User: A phenylalanine sits in a glycine-rich loop beside a helix on my target, the methylated-DNA-[protein]-cysteine S-methyltransferase DNA binding domain-containing protein from Candidatus Roizmanbacteria. What does this site want from a 94-residue minibinder?

Target: MKNEKEVEKQLLKLLEHIPKGKVTTYKILAEELNINNARFVGKMLHKNERPDMFPCHRVVRSDGSIAEGYAFGGRAAQIVLLKKEGVPFKASRVDISKALCILKHY

Starting design: SEEERRRRELAEELLRLLLEILRNWERQAERMPPEARRVMLRAVRTFRRKVRRAQRTGAPLEEVLRIVDAMTRVAVLMLRGPEAAERELEEVER

Predicted complex (target, then binder):
Amino acid sequence: MKNEKEVEKQLLKLLEHIPKGKVTTYKILAEELNINNARFVGKMLHKNERPDMFPCHRVVRSDGSIAEGYAFGGRAAQIVLLKKEGVPFKASRVDISKALCILKHY
Amino acid sequence: SEEERRRRELAEELLRLLLEILRNWERQAERMPPEARRVMLRAVRTFRRKVRRAQRTGAPLEEVLRIVDAMTRVAVLMLRGPEAAERELEEVER
Repeated sequence: MKNEKEVEKQLLKLLEHIPKGKVTTYKILAEELNINNARFVGKMLHKNERPDMFPCHRVVRSDGSIAEGYAFGGRAAQIVLLKKEGVPFKASRVDISKALCILKHY
Repeated sequence: SEEERRRRELAEELLRLLLEILRNWERQAERMPPEARRVMLRAVRTFRRKVRRAQRTGAPLEEVLRIVDAMTRVAVLMLRGPEAAERELEEVER
């Protein structure tokens, strides 16, 4: 059974590898962390105190939709940051086919 | 040009989203301790004025992005405490 602090440390390391202009998903992060609970990933991301170092705004749902509850101003704030970074959108969703960064072996 | 139109449309969209963010900040301030609430509401007033002015003048995308950056810095500094955020806000107001 994994320690919550160790999982959080691993999550932050994964976030560091998501480049500007790209995104990953809660599902992918959960898989990389060997946990079967994407909602738990969201809970850990909400506790991020260094969004300047660990870009939690680059985490979206698998269908490209933006989850509620982004800590730094809600859905609107996350959308603004992604659009500023040049992340492609298809209507109100991130265009996953163009924006996805797959985080293997981290 | 089409690129100029796309940039103008993005700027307008960002300004609308910034107003939504400021409404969220205003609601969040109601649940903050008094000193943090004072600083957050000051931030809301300052940035709302900047966003409204940018809307009226048709500000270029670069100016809108500078507002985004300033709001982001203030939001992050609020995590450290209202004093740090207030100092940044004073720089924004100059």

Expert: We can compare each trial with the incumbent, the best design so far. All structures and changes in binding here are computed predictions, unconfirmed by measurement.

User: Is binding worse or better with L14Y+L18M+V68F?

Expert: Neither; predicted binding is about the same, so the start remains the incumbent. Binder Y14 keeps target V80, reaches K83 and hydrogen-bonds to K84's backbone, while binder F68 adds target L81. Binder M18 leaves target V80, however, and other helix 1 contacts disappear, so gains and losses may cancel.

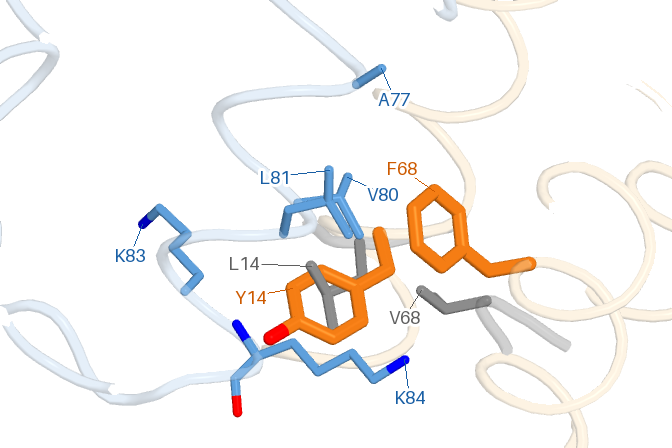
V68F and L14Y near target V80, L81, K83 and K84, with old side chains gray, new ones orange and target residues blue. Each close-up shows one of several predicted models, with close polar atoms joined by dashes; the text counts only contacts that most of the models share.

User: Is L10N an upgrade or a downgrade?

Expert: A predicted downgrade. Binder L10 only grazes target K83, and asparagine makes no lasting contact. That explains little, though asparagine's poor fit in helices could matter.

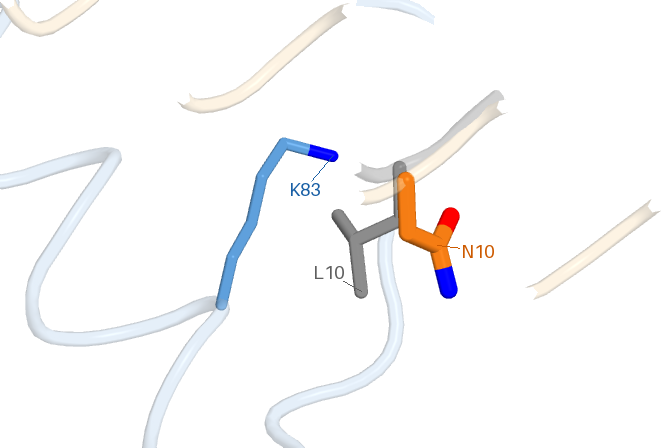
L10N near target K83.

User: Does L10E+N24L+L65D outperform the incumbent?

Expert: No, it is predicted to underperform badly. Binder E10 sits clear of the target, L24 cannot make asparagine's hydrogen bond to the target's G73 backbone, and D65 only brushes target K84, where leucine packed. Any of these could contribute.

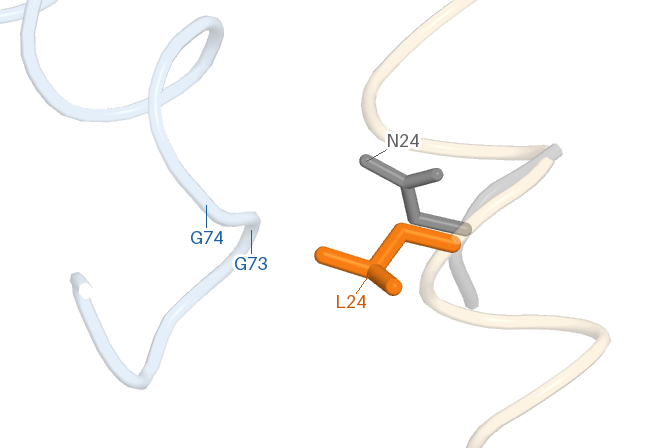
N24L near target G73 and G74.

User: Which direction does affinity move with D69Y?

Expert: Sharply downward, in the prediction. Binder D69 forms a salt bridge with target K84, whereas the tyrosine variant cannot be placed reliably. Lost charge, added bulk or both may be responsible.

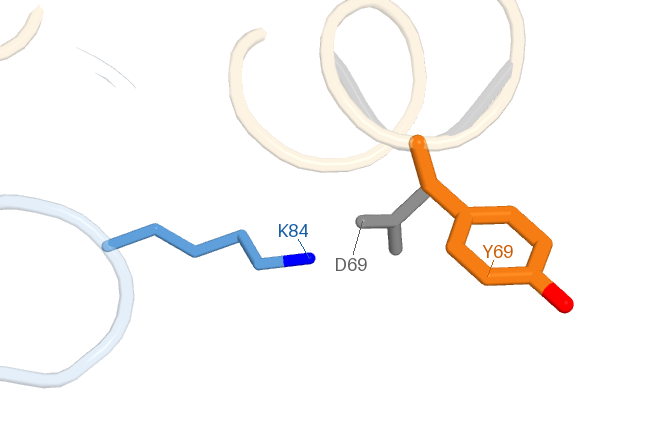
D69Y laid onto the earlier design's pose, near target K84.

User: Does binding survive E20K+V68A+T72V intact?

Expert: No, predicted binding weakens greatly. In the incumbent, binder E20 rests on target A76, binder V68 on target V80, and binder T72 skims target L81. The variant's placement is uncertain; alanine may leave too little nonpolar surface, but no mutation is isolated.

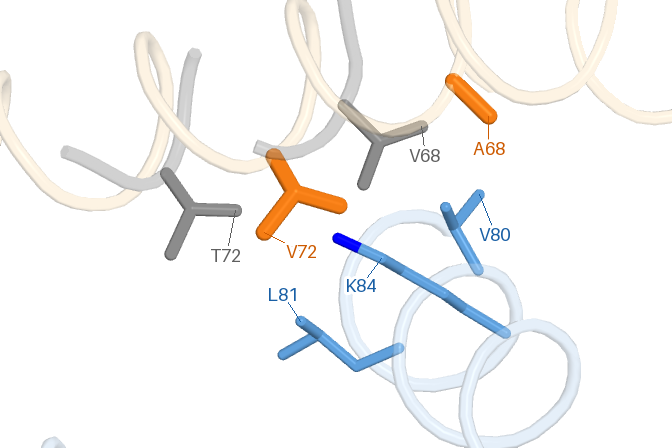
V68A and T72V near target V80, L81 and K84.

User: Is binding worse or better with L17N+L18F+L65Y?

Expert: Far worse, as modelled, with no dependable bound arrangement. The original binder leucines 17 and 18 cover target V80, and leucine 65 meets target K84. A polar amide and larger rings plausibly disturb that fit.

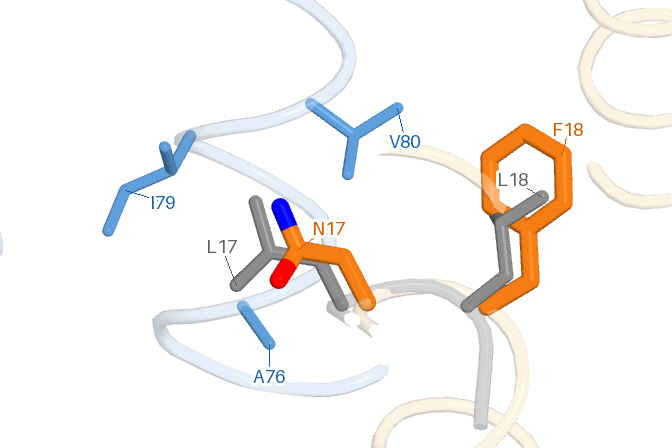
L17N and L18F near target A76, I79 and V80.

User: Is L10Q+L65Q+L79I an upgrade or a downgrade?

Expert: A large predicted downgrade. The glutamines give up the leucines' light touch on target K83 and packing against K84. Binder I79 keeps target P51 and F72 but loses E49, and binder N24's hydrogen bond also goes. The blame cannot be divided.

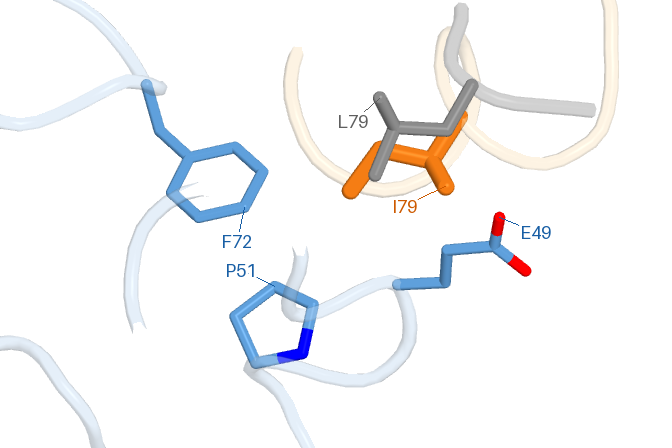
L79I near target E49, P51 and F72.

User: Does Q28R outperform the incumbent?

Expert: Yes, it is predicted to bind better, and it becomes the incumbent. Binder Q28 hardly reaches target A71, whereas the longer arginine hydrogen-bonds to its backbone, probably securing the loop. A close approach of like charges, binder R80 and target R50, also disappears.

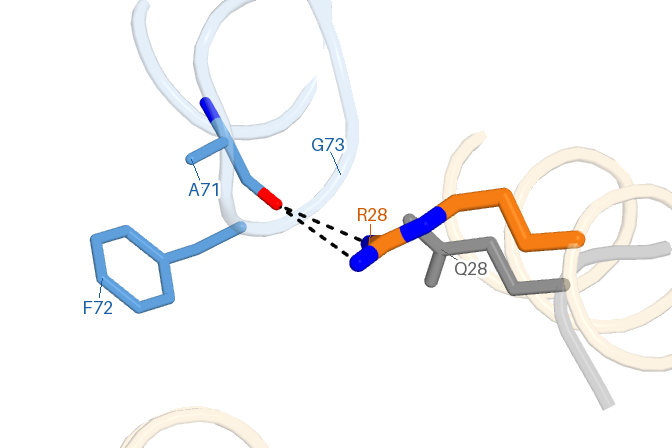
Q28R near target A71, F72 and G73.

User: Which direction does affinity move with L65M+V68F+T72Y?

Expert: Upward, by prediction, and all three join R28 in the incumbent. Binder M65 stays against target K84, and binder F68 extends from target V80 to L81 and K84. Where threonine grazed target L81, binder Y72 lies against target Y70, F72 and L81 and hydrogen-bonds to Y70. Binder V76 gains target F72, while binder L18 and I21 ease off target V80. The rings seem to fill the space between loop and helix, but the credit belongs to the set.

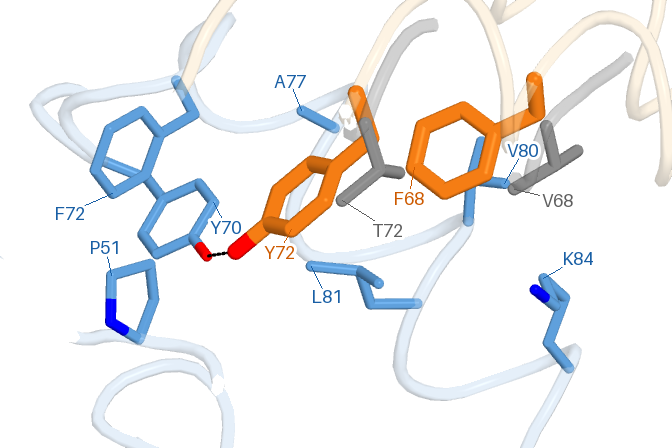
V68F and T72Y near target Y70, F72, V80, L81 and K84.

User: Does binding survive I21V+M65L+Y72T intact?

Expert: No, it is expected to weaken. Binder V21 and L65 keep their predecessors' partners, but T72 loses all the tyrosine's contacts, and binder F68 leaves target K84. That suggests the tyrosine matters, without isolating it.

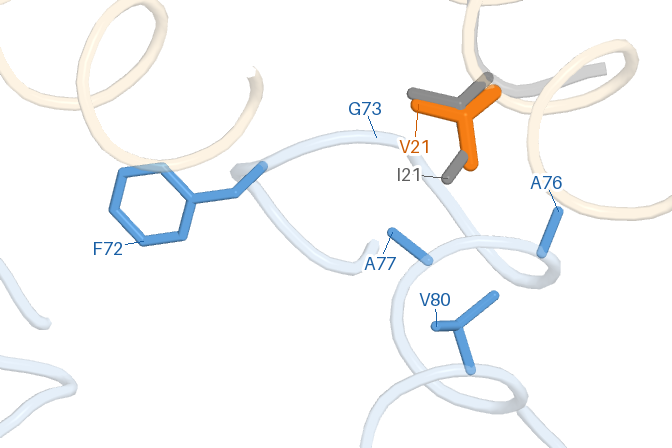
I21V near target A76, A77 and V80.

User: Is binding worse or better with A75F?

Expert: Worse, as computed. Binder F75 keeps alanine's contact with target F72 and adds A71, and binder W25 gains a hydrogen bond to the target backbone. Yet binder Y72 loses its bond to target Y70, and binder V76 leaves target F72. The extra ring may crowd its neighbors.

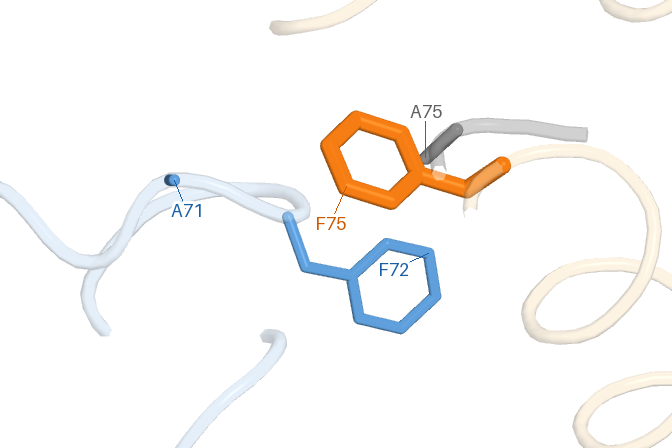
A75F near target A71 and F72.

User: Is V39I an upgrade or a downgrade?

Expert: Neither; it is a predicted sideways move and is not kept. Binder position 39, on helix 2, has no lasting target contact with either side chain.

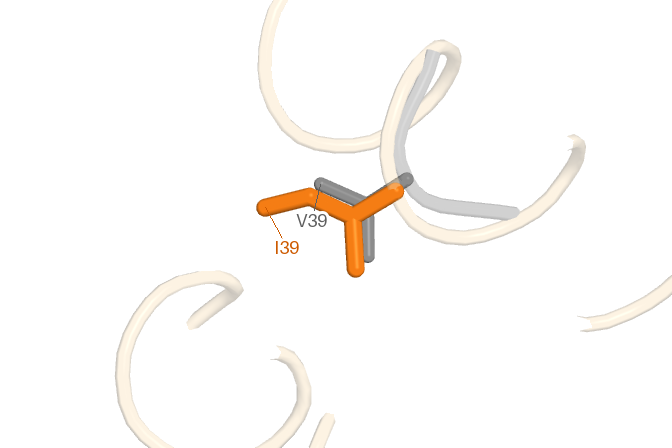
V39I, with no target residue close enough to draw.

User: Does L14Y alone outperform the incumbent?

Expert: No, they are predicted to perform alike, so leucine stays. Binder L14 touches target V80, while tyrosine leans on target K83 instead, apparently an even trade.

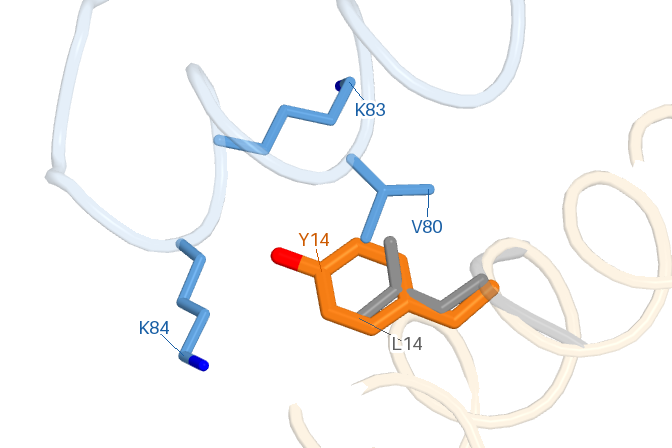
L14Y near target V80, K83 and K84.

User: Which direction does affinity move with L10Y+I21K+Y72D?

Expert: Steeply downward, as modelled, leaving no trustworthy pose. Binder L10 is peripheral, but I21 covers target A76 and A77, and binder Y72 nestles among target Y70, F72 and L81. Burying charges against those largely nonpolar surfaces is probably costly.

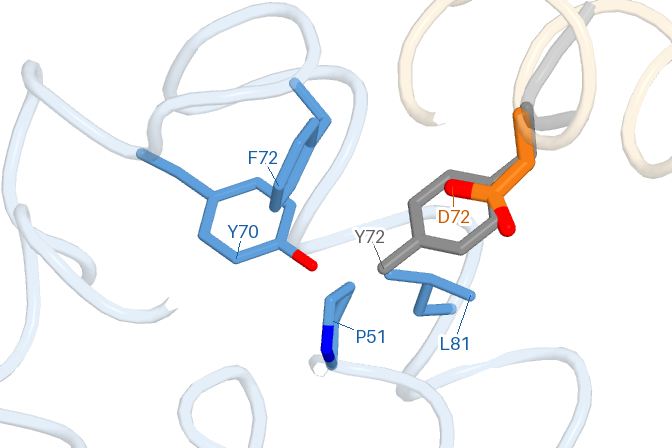
Y72D laid onto the earlier design's pose, near target Y70, F72 and L81.

User: Does binding survive E12R+K50L+E62R intact?

Expert: No, predicted binding weakens. None of these binder positions holds the target before or after. Binder L14 loses target V80 and binder F68 loses target K84, but the contacts do not explain why.

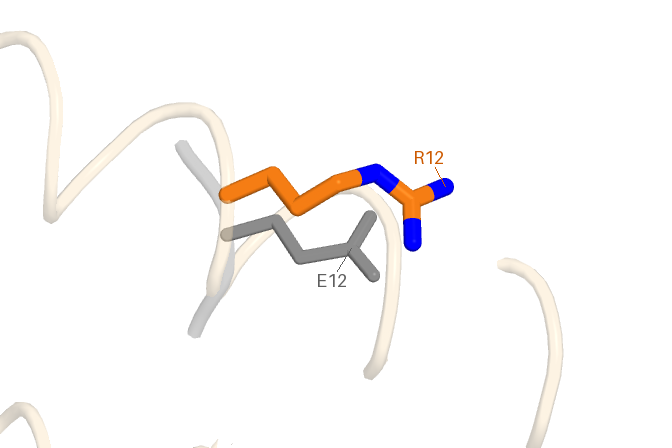
E12R, with no target residue close enough to draw.

User: Is binding worse or better with E13D?

Expert: Worse, by prediction. Binder E13 lies along target K83 and forms a salt bridge with it; aspartate does neither. The charge is unchanged, so the shorter reach is the likely cause.

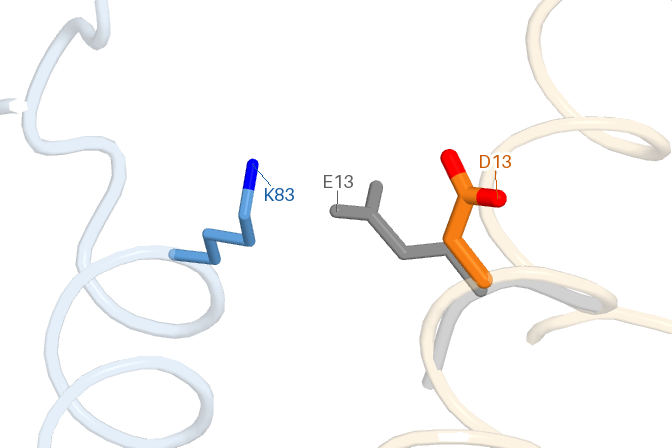
E13D near target K83.

User: Is L10E+D69E+V76I an upgrade or a downgrade?

Expert: A computed downgrade. Binder I76 adds target P51 to F72, while binder E10 loses leucine's faint contact. Binder E69 touches target K84 without aspartate's salt bridge, and binder E13's bridge to target K83 breaks too. Those losses may outweigh the added packing.

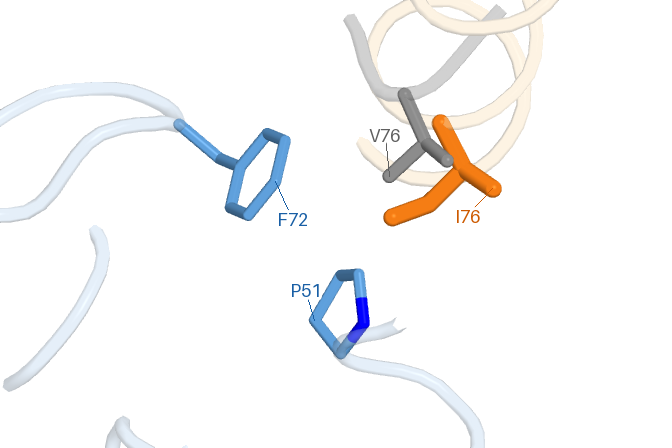
V76I near target P51 and F72.

User: Does L10Y+L17Y+L18I outperform the incumbent?

Expert: No, it is predicted to fall far short, with no reliable placement. Binder L10 and L18 only skim the target, but L17 fits against target A76 and V80. Tyrosine may be too large there, though it is not tested alone.

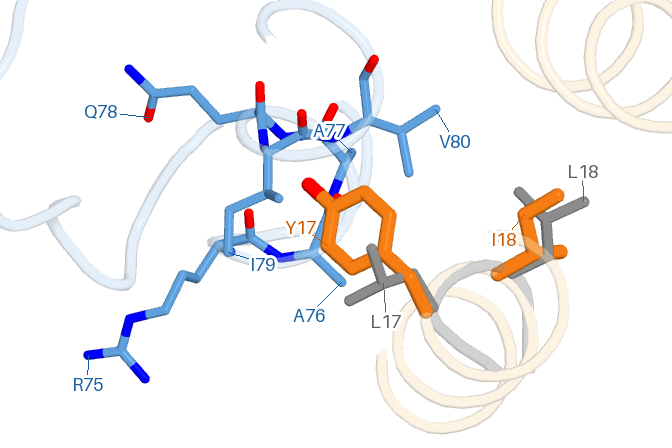
L17Y and L18I laid onto the earlier design's pose, near target A76, I79 and V80.

User: Which design is best overall?

Expert: The one carrying Q28R+L65M+V68F+T72Y, which has a confidently modelled interface and is predicted to bind better than the start.

Final design: SEEERRRRELAEELLRLLLEILRNWERRAERMPPEARRVMLRAVRTFRRKVRRAQRTGAPLEEVMRIFDAMYRVAVLMLRGPEAAERELEEVER

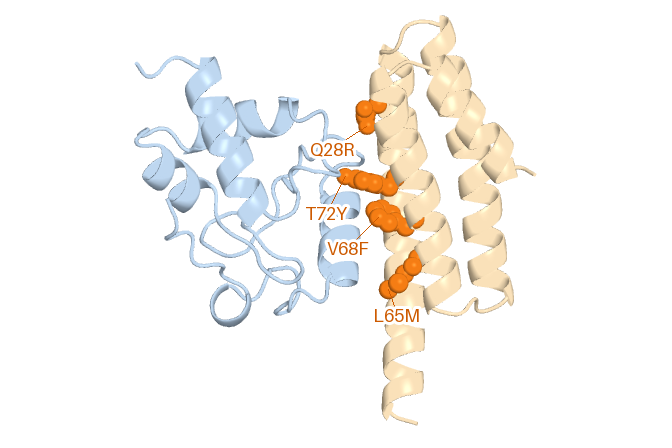
The final complex, with the target pale blue, the binder pale orange and side chains that differ from the start as orange spheres.

User: So what does this target want from a binder?

Expert: The predictions favor a nonpolar face on binder helices 1 and 3, edged with polar contacts. Aliphatic binder L14, L17 and I21 cover target A76, A77 and V80, with tyrosine also tolerated at binder position 14. Binder M65, F68 and Y72, favored as a set, span from target K84 and L81 to Y70 and F72. A small A75, with V76 and L79, completes the binder's cradle for target F72.

At the edges, they favor binder R28 reaching the backbone of target A71, and acids of suitable length for the target's lysines: binder E13 for target K83, binder D69 for target K84.

They disfavor shortening binder E13, aromatic rings at binder positions 69 and 75, and asparagine at 10. Combined mutations also caution, less directly, against charges at binder positions 21 and 72, polar residues at 65, and replacing L17.